# An antibody Fv against a bacterial DUF1934 domain-containing protein

Target: MSQPSGQQVPVKLHVTTHIYNGKNKESIEWIGFGQYLEKDTSKYIKYEEIIEEGTIKTIIKITEKEGLILRSGAVKMRLPFLINKQKVGSYESPYGVFQLVTDTKRLALEVEQQATTGSLDILYDLKMQGSNNGTYHMTISFKEETE

Starting Fv: VH: QVQLPESGPRLVKPSETLSLTCSVSGESITRGINLWTWIRQHPGKGLEWIGNILFRSKTDYSPSLKTRLTISIDTSKNQFYLRLNSATAADTAVYYCARNNLGIGFYGGSPGQIDVWGQGTTVTVSS VL: DIVMTQSPLSLPVTPGEPASISCRSSQSLVNSLGYNILDWYLQKPGQSPQLLIYLASNRASGVPDRFSGSGSGTYFTLKISRVEAEDVGVYYCMQALQPPHTFGQGTKVEIK

Backbone model:
């Protein structure tokens, strides 16, 4: 039995990640296009990035208290989130596989009910291979693309 | 842009410890996922990988140097270090620090592996 | 240890002509994602090494398109489609699949 996904809505995305490590702050920004959909109790954001090594497909799944970022293609990443809990994920690049541990401080998705416009906010501490790797604040703003 | 100047004594007496510092400028040493690496080149010879450190504590060392070698990192000073105990004349070489980028695509849109090398520092082990 | 063997070790060239350098590894350099963990470096006279090619076939930023890498598994090739005078130096392949990371012996490219 094939279950059609909820209707995918094309959106313009503005993805920002702030990374805090001691006194240092880095910011990474990406602007592009993707899809938003809702299925059952889950909300999904999907997009693709092209890097020199190939294409990275990203799927973000958000439920009431949990989140999951899956990236595939040129790399493989599984980054799970659970409010106020630590979760084990992984990051695989051409050069190795790394264990990740998230400690989620904030996980919020707001979507306007009349239009597909919203924002995703994830704040978490990250460990890689057992060592602290900083605090990450990922925000995604999205707005339905007309036409 | 990112630069990796090496510093330390250029002359080391036999049996003493060879100590070098790599200062990372232009970026935080904690940015991304990198192997912070030491490589050396003996006079008239090719390149030899010495070892690397990932994050604050995961190290890999050349087996021939492992018993004498320590690589460490100080993120507050944005530096990583090479310590080679019990130096001999066979340790005379140009020493390079280097960045091996492992984090392809980790932050979205990261450039591929960009290998940044220091300018190299010559260390002579002699009486 | 993975042994990296380059051929030739000395390569006199005429400007404008093509050049080819090979690198053989004692075991496969393919990782779990299917990438070949093989890099090429150029050390120009009096300089630090510089990255030319990574993952067997990707040109590093700023590297001219006359440089190309190919190969898979245990056999890899660096090609220069038209050699220029500035291309002289020692070329190294290196594997980073597993420690100890190892370099080939180097290929000295020089003008005839």
């Amino acid at each position: 039995m094939s279950q059609p996904s909820g209707q995918q809505v094309p959106v313009k995305l503005h993805v920002t990640t702030h990374i805090y490590n001691g006194k240092n702050k880095e910011s990474i920004e990406w602007i592009g296009f993707g899809q938003y959909l809702e299925k059952d109790t889950s909300k999904y954001i999907k997009y693709e990035e092209i890097i020199e090594e190939g294409t990275i497909k990203t799927i973000i799944k958000i439920t009431e208290k949990e989140g999951l970022i899956l990236r595939s293609g040129a790399v493989k990443m599984r980054l799970p989130f659970l409010i106020n809990k630590q979760k084990v994920g992984s990051y695989e690049s051409p050069y190795g596989v790394f264990q990740l541990v998230t400690d989620t401080k904030r996980l919020a998705l707001e979507v306007e009910q009349q239009a597909t416009t919203g924002s995703l906010d994830i704040l978490y501490d990250l460990k890689m291979q057992g060592s602290n790797n900083g605090t990450y604040h990922m925000t995604i703003s999205f707005k339905e693309e007309t036409e | 842009q990112v630069q990796l100047p090496e510093s330390g004594p250029r002359l080391v007496k036999p049996s003493e410890t060879l100590s070098l510092t790599c200062s990372v400028s232009g970026e935080s040493i904690t940015r991304g996922i990198n192997l912070w690496t030491w490589i050396r080149q003996h006079p008239g010879k090719g390149l030899e990988w010495i070892g690397n450190i990932l994050f604050r504590s995961k190290t890999d060392y050349s087996p021939s140097l492992k018993t004498r070698l320590t690589i460490s990192i100080d993120t507050s000073k944005n530096q990583f270090y090479l310590r080679l105990n019990s130096a001999t004349a066979a340790d005379t070489a140009v020493y390079y620090c280097a960045r091996n980028n492992l984090g392809i695509g980790f932050y979205g849109g990261s450039p591929g592996q960009i290998d940044v090398w220091g300018q190299g520092t010559t260390v002579t082990v002699s009486s | 240890d993975i042994v990296m063997t380059q051929s030739p070790l000395s390569l006199p060239v005429t400007p404008g002509e093509p050049a080819s350098i090979s690198c053989r590894s004692s075991q496969s350099l393919v990782n779990s994602l299917g990438y070949n963990i093989l890099d090429w470096y150029l050390q120009k006279p009096g300089q630090s090494p510089q990255l030319l090619i990574y993952l067997a076939s990707n040109r590093a930023s700023g590297v001219p398109d006359r440089f190309s890498g190919s190969g898979s598994g245990t056999y890899f090739t660096l090609k220069i489609s038209r050699v220029e005078a500035e291309d002289v130096g020692v070329y190294y392949c290196m594997q980073a699949l597993q420690p100890p990371h190892t370099f080939g012996q180097g290929t000295k490219v020089e003008i005839k």

The site spans the target's strands and adjoining loops. CDR-H3 lies across Ile19, Ile28, Met77, Tyr91 and Tyr136, the light chain meets Glu53, Pro94 and Tyr95, and CDR-H1 reaches Asn21 and Glu26. Antibody residues carry H: or L: and are numbered sequentially along each chain; unprefixed residues are the target's.

All structures and binding changes here are computed, not measured. Each mutant is built on and compared with the incumbent, the best design so far.

## The aromatic patch and its flanks

Here's the takeaway for H:T30A/H:Y107S/L:L55R: predicted binding deteriorates sharply. H:Ala30 loses the hydrogen bond to Asn21, and H:Ser107 is too short to replace tyrosine's packing on Ile19, Ile28 and Tyr136 or its hydrogen bond to Tyr136. L:Arg55 still lies against Pro94 and Tyr95 and adds a salt bridge to Glu53, but L:Tyr54 loses its hold on that glutamate. No single mutation can be assigned the blame.

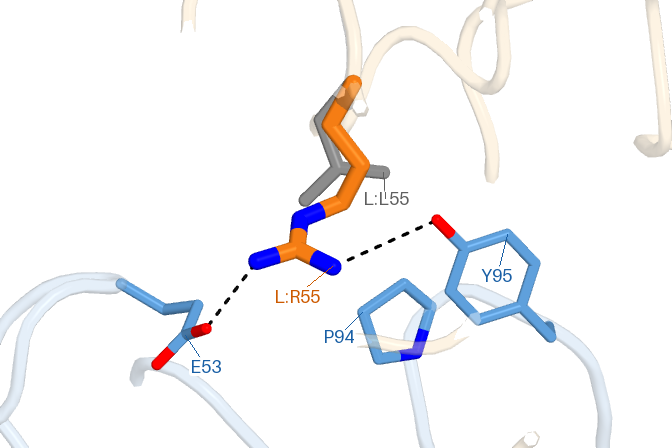
L:L55R beside Glu53, Pro94 and Tyr95, with the old side chain gray, the new one orange and target residues blue. In every panel, a dashed line is a polar contact in that particular model; only those that persist from model to model count as bonds in the text.

H:F55G is predicted to be favorable for binding. The CDR-H2 phenylalanine rests on Met128 and Gln129, whereas glycine only grazes Ser131. Lost packing does not explain a gain; perhaps the loop settles better without the ring. This mutant becomes the incumbent.

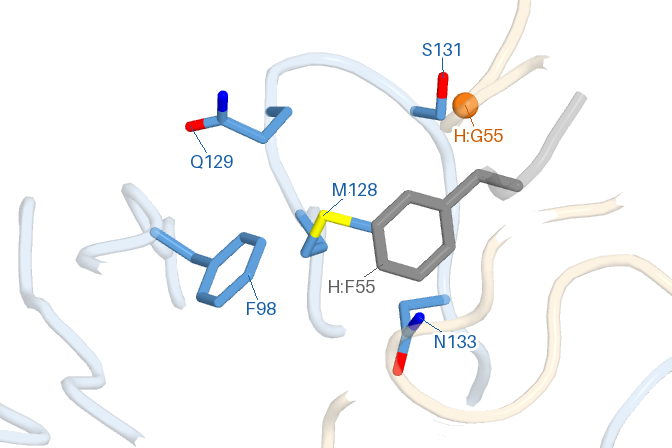
H:F55G near Met128, Gln129 and Ser131.

When H:R31Y/H:G103Y/H:Y107M is introduced into the incumbent, modelled binding declines. H:Tyr31 reduces the Glu26 salt bridge to a hydrogen bond. In CDR-H3, H:Tyr103 adds packing on Tyr91, while H:Met107 keeps Tyr136 but trades Ile19 and Ile28 for Met77. Either the lost charge or the lost ring could be costly, and the set is dropped.

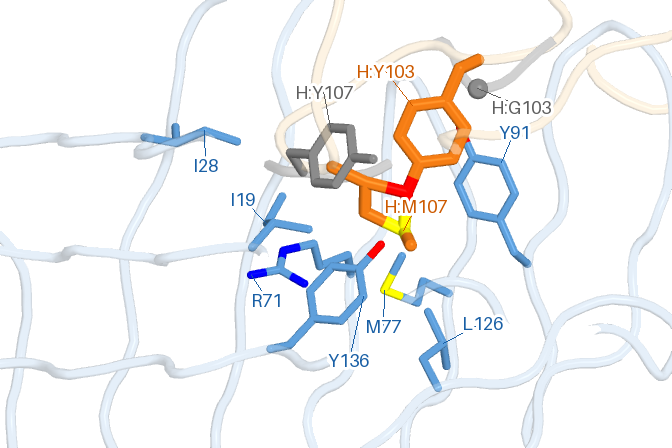
H:Y107M and H:G103Y among Ile19, Ile28, Met77, Tyr91 and Tyr136.

Due to L:L33Y, the predicted interaction is undermined. Leucine and tyrosine at this CDR-L1 position both lie against Glu92, so the larger ring gains no new partner. The contacts leave the decline unexplained, and leucine stays.

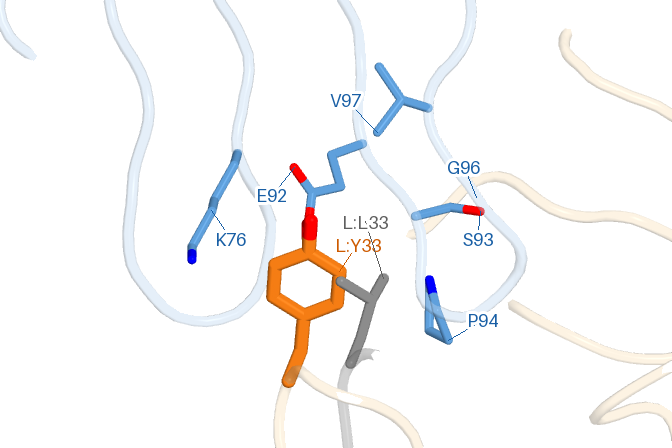
L:L33Y beside Glu92, Ser93 and Pro94.

For H:R31Q/H:L54F/H:F106Y, computed binding is much lower. H:Gln31 hydrogen-bonds to Glu26 without the charge pairing, and H:Phe54 keeps Phe98 but swaps Met128 for Gln129. H:Phe106 nestles among Met77, Tyr91, Leu100, Leu126 and Tyr136, whereas H:Tyr106 rests on Arg71 and leaves H:Tyr107 to pick up Met77 and Tyr91. A hydroxyl may suit this largely nonpolar pocket poorly, though the mutation is not isolated here.

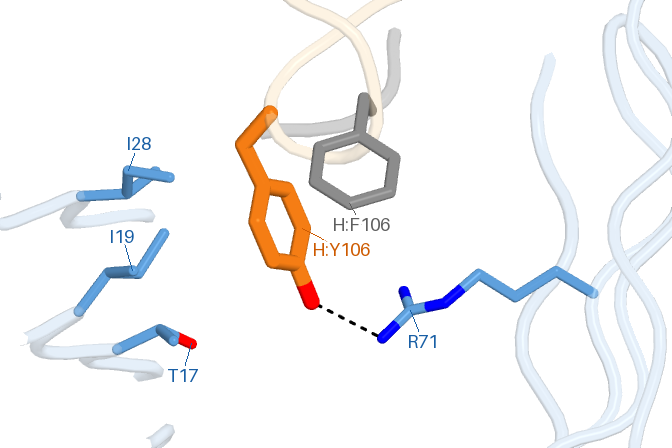
H:F106Y near Ile19, Ile28 and Arg71, with the old binder laid onto the new pose.

Here's the takeaway for H:F106L: binding is expected to deteriorate. Leucine retains only Tyr91 from the phenylalanine's pocket. Hydrophobicity alone seems insufficient without the ring's reach and flat shape, so H:Phe106 remains.

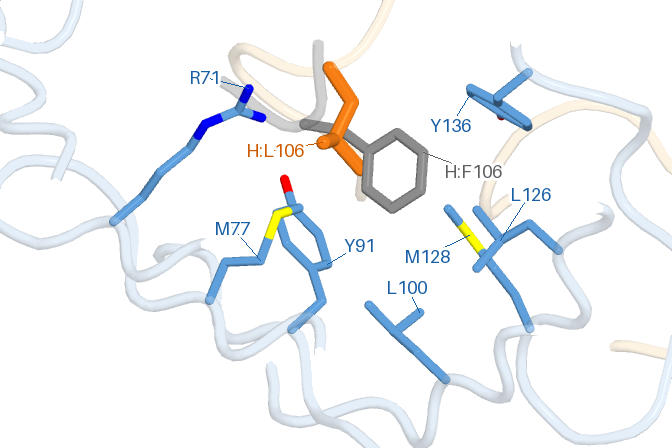
H:F106L among Met77, Tyr91, Leu100, Leu126 and Tyr136.

## The polar side of CDR-H3 and the surrounding loops

H:G108S is favorable for modelled binding. Glycine merely brushes Glu49, Ile56 and Arg71, while serine hydrogen-bonds to Tyr47 and Arg71 and sits against Tyr47. A small hydroxyl probably satisfies these polar groups without crowding them. The mutation is carried forward.

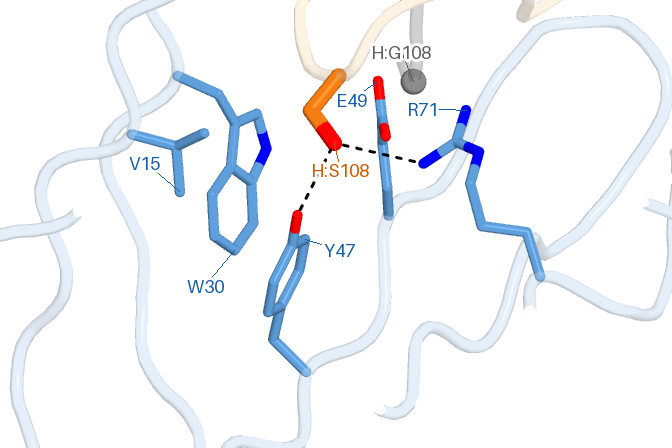
H:G108S beside Tyr47, Glu49 and Arg71.

When L:N58K enters the incumbent, predicted binding holds steady. The CDR-L2 asparagine skims Glu52 and Glu53, and the longer lysine lies against Glu52. The charges are complementary, but no salt bridge appears. The incumbent is unchanged.

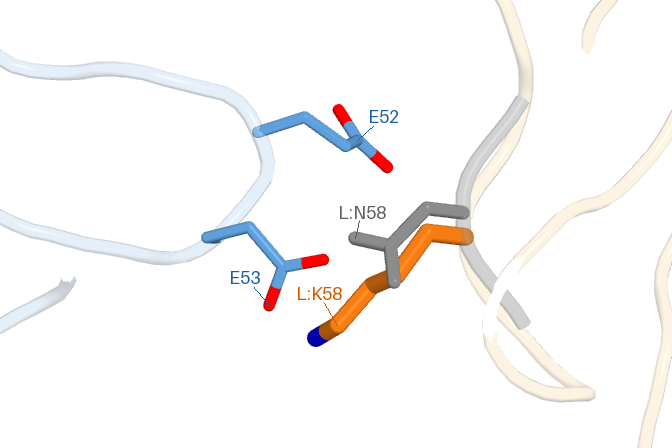
L:N58K near Glu52 and Glu53.

Due to H:R56E/L:N58K/L:A96L, the computed interaction is reinforced. Where arginine hardly reaches Ser131, H:Glu56 packs against it and forms a backbone hydrogen bond. L:Lys58 again meets Glu52, and L:Leu96 in CDR-L3 brushes Tyr95, where alanine has no steady contact. Since lysine alone changes little, the gain probably involves one or both of the other mutations. All three enter the incumbent.

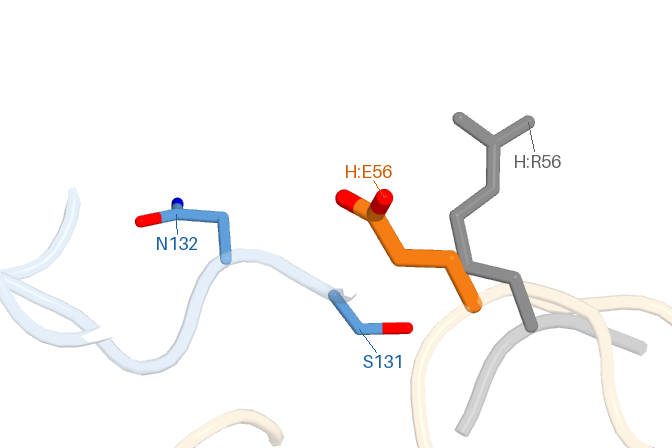
H:R56E beside Ser131 and Asn132.

For H:S108A/H:G109Q/L:K58R, predicted binding is lower. H:Ala108 loses the serine's hydrogen bonds, which in this incumbent go to Tyr47 and Glu49. H:Gln109 reaches Ile28 and Trp30 but gives up glycine's backbone bond to Glu49, and L:Arg58 leaves Glu52. The lost polar network is a plausible cause, though CDR-H1 contacts also loosen. The set is discarded.

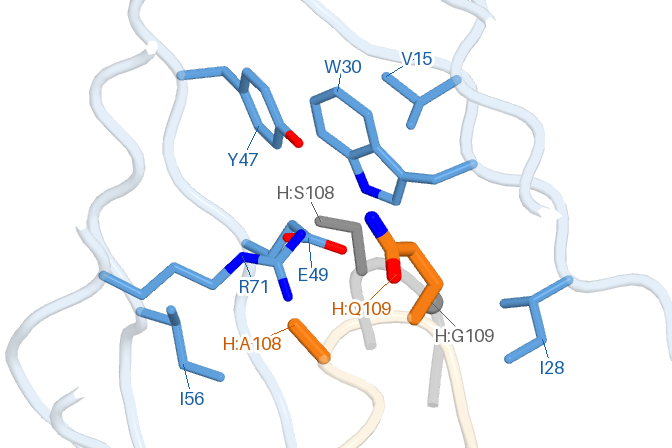
H:S108A and H:G109Q near Ile28, Trp30, Tyr47 and Glu49.

## CDR-H1, the Pro94 loop and the Trp30 surface

Here's the takeaway for H:S28I: modelled binding holds steady. Serine's hydrogen bond to Asn21 gives way to broad packing on Ile19, Tyr20, Asn21, Asn24, Lys25 and Glu26, plus a backbone bond to Glu26. Meanwhile H:Thr30 slips off Asn21 and H:Tyr107 loses its hydrogen bond to Tyr136. Gains and losses appear to cancel, and serine stays.

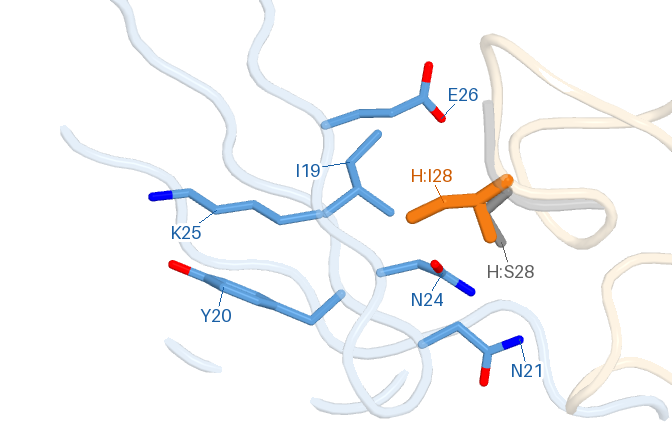
H:S28I beside Ile19, Asn21, Asn24 and Glu26.

L:L55Q is predicted to be strongly unfavorable for binding. The CDR-L2 leucine covers Pro94 and Tyr95, but glutamine only grazes Glu53. The pose shifts, and despite some new contacts elsewhere, CDR-H1 loses contacts with Asn21 and Asn133. Packing on these two rings likely helps position the whole Fv, and leucine is retained.

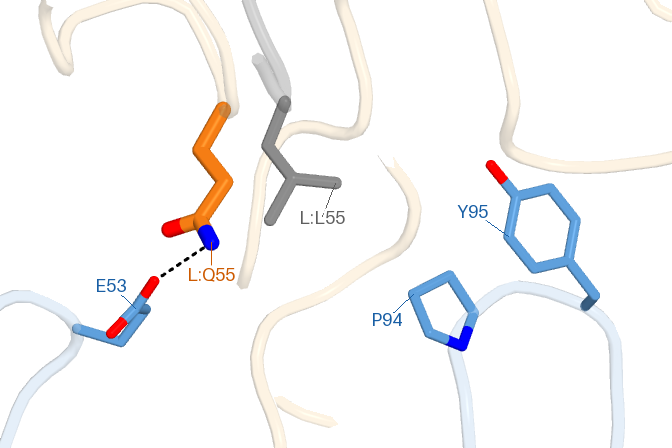
L:L55Q near Glu53, Pro94 and Tyr95.

When H:G32F is introduced, expected binding declines. Glycine makes a backbone hydrogen bond to Asn133; phenylalanine loses it and only skirts Met128, Asn133 and Tyr136. H:Glu56 also stops packing on Ser131. Glycine, which stays, may let CDR-H1 approach the strand more closely.

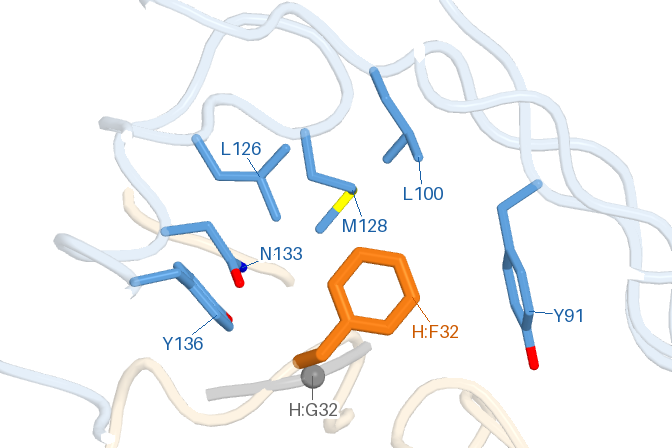
H:G32F near Met128, Asn133 and Tyr136.

Due to H:T30N/H:S108R/L:Y35F, the modelled interaction is severely undermined. H:Asn30 keeps threonine's contacts and adds hydrogen bonds to Asn21 and the Asn132 backbone, while L:Phe35 lies on Pro94 as tyrosine does. H:Arg108 gains Trp30 and a Glu49 salt bridge but abandons Tyr47, and H:Gly109 loses its bond to Glu49. The bulky arginine is a reasonable suspect, although it is not tested alone. The incumbent stands.

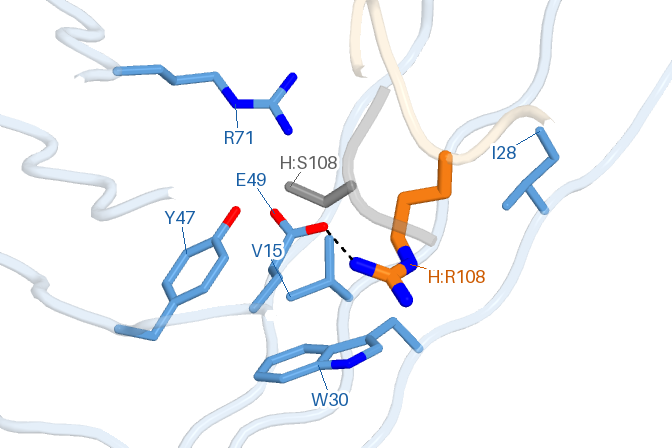
H:S108R among Trp30, Tyr47, Glu49 and Arg71.

For H:G109S, computed binding is lower. Serine keeps the backbone bond to Glu49 and adds packing on Trp30. However, H:Gly105 loses its backbone bond to Arg71 and H:Ser108 its packing on Tyr47, while H:Gly103 gains a backbone bond to Tyr91. Even a small side chain seems to rearrange CDR-H3, so glycine is kept.

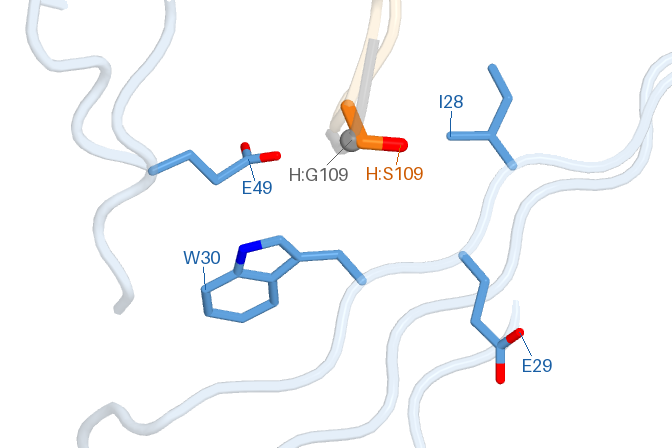
H:G109S beside Ile28, Trp30 and Glu49.

## The assembled interface

The best design carries H:F55G/H:R56E/H:G108S/L:N58K/L:A96L. It has a confidently modelled interface and is predicted to bind far better than the start.

Final Fv: VH: QVQLPESGPRLVKPSETLSLTCSVSGESITRGINLWTWIRQHPGKGLEWIGNILGESKTDYSPSLKTRLTISIDTSKNQFYLRLNSATAADTAVYYCARNNLGIGFYSGSPGQIDVWGQGTTVTVSS VL: DIVMTQSPLSLPVTPGEPASISCRSSQSLVNSLGYNILDWYLQKPGQSPQLLIYLASKRASGVPDRFSGSGSGTYFTLKISRVEAEDVGVYYCMQLLQPPHTFGQGTKVEIK

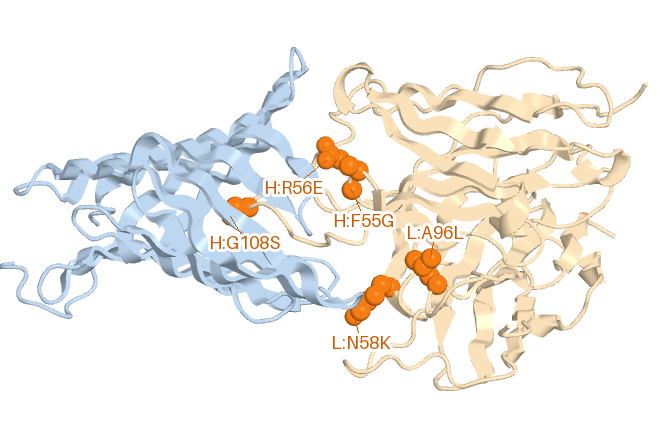
The final complex, with the target pale blue, the binder pale orange and side chains that differ from the start as orange spheres.

The predictions favor a nonpolar core with small residues beside it. H:Phe106 fills the pocket at Met77, Tyr91, Leu100 and Leu126, and L:Leu55 covers Pro94 and Tyr95. H:Ile33, H:Leu102 and H:Ile104 add hydrophobic packing but are never varied. H:Tyr107 spans Ile19, Ile28 and Tyr136, and H:Arg31 pairs with Glu26; both look worth keeping, though they are only replaced in combinations.

The polar patch at Tyr47, Glu49 and Arg71 favors a small hydroxyl at H:108, with glycine at H:109. Glycine also suits H:32, next to Asn133, and outperforms phenylalanine at H:55. The models argue against shrinking the H:106 ring, putting glutamine at L:55, enlarging L:33 to tyrosine, or adding side chains at H:32 and H:109. Extra packing or a new salt bridge is no assurance of a predicted gain when neighboring contacts are lost.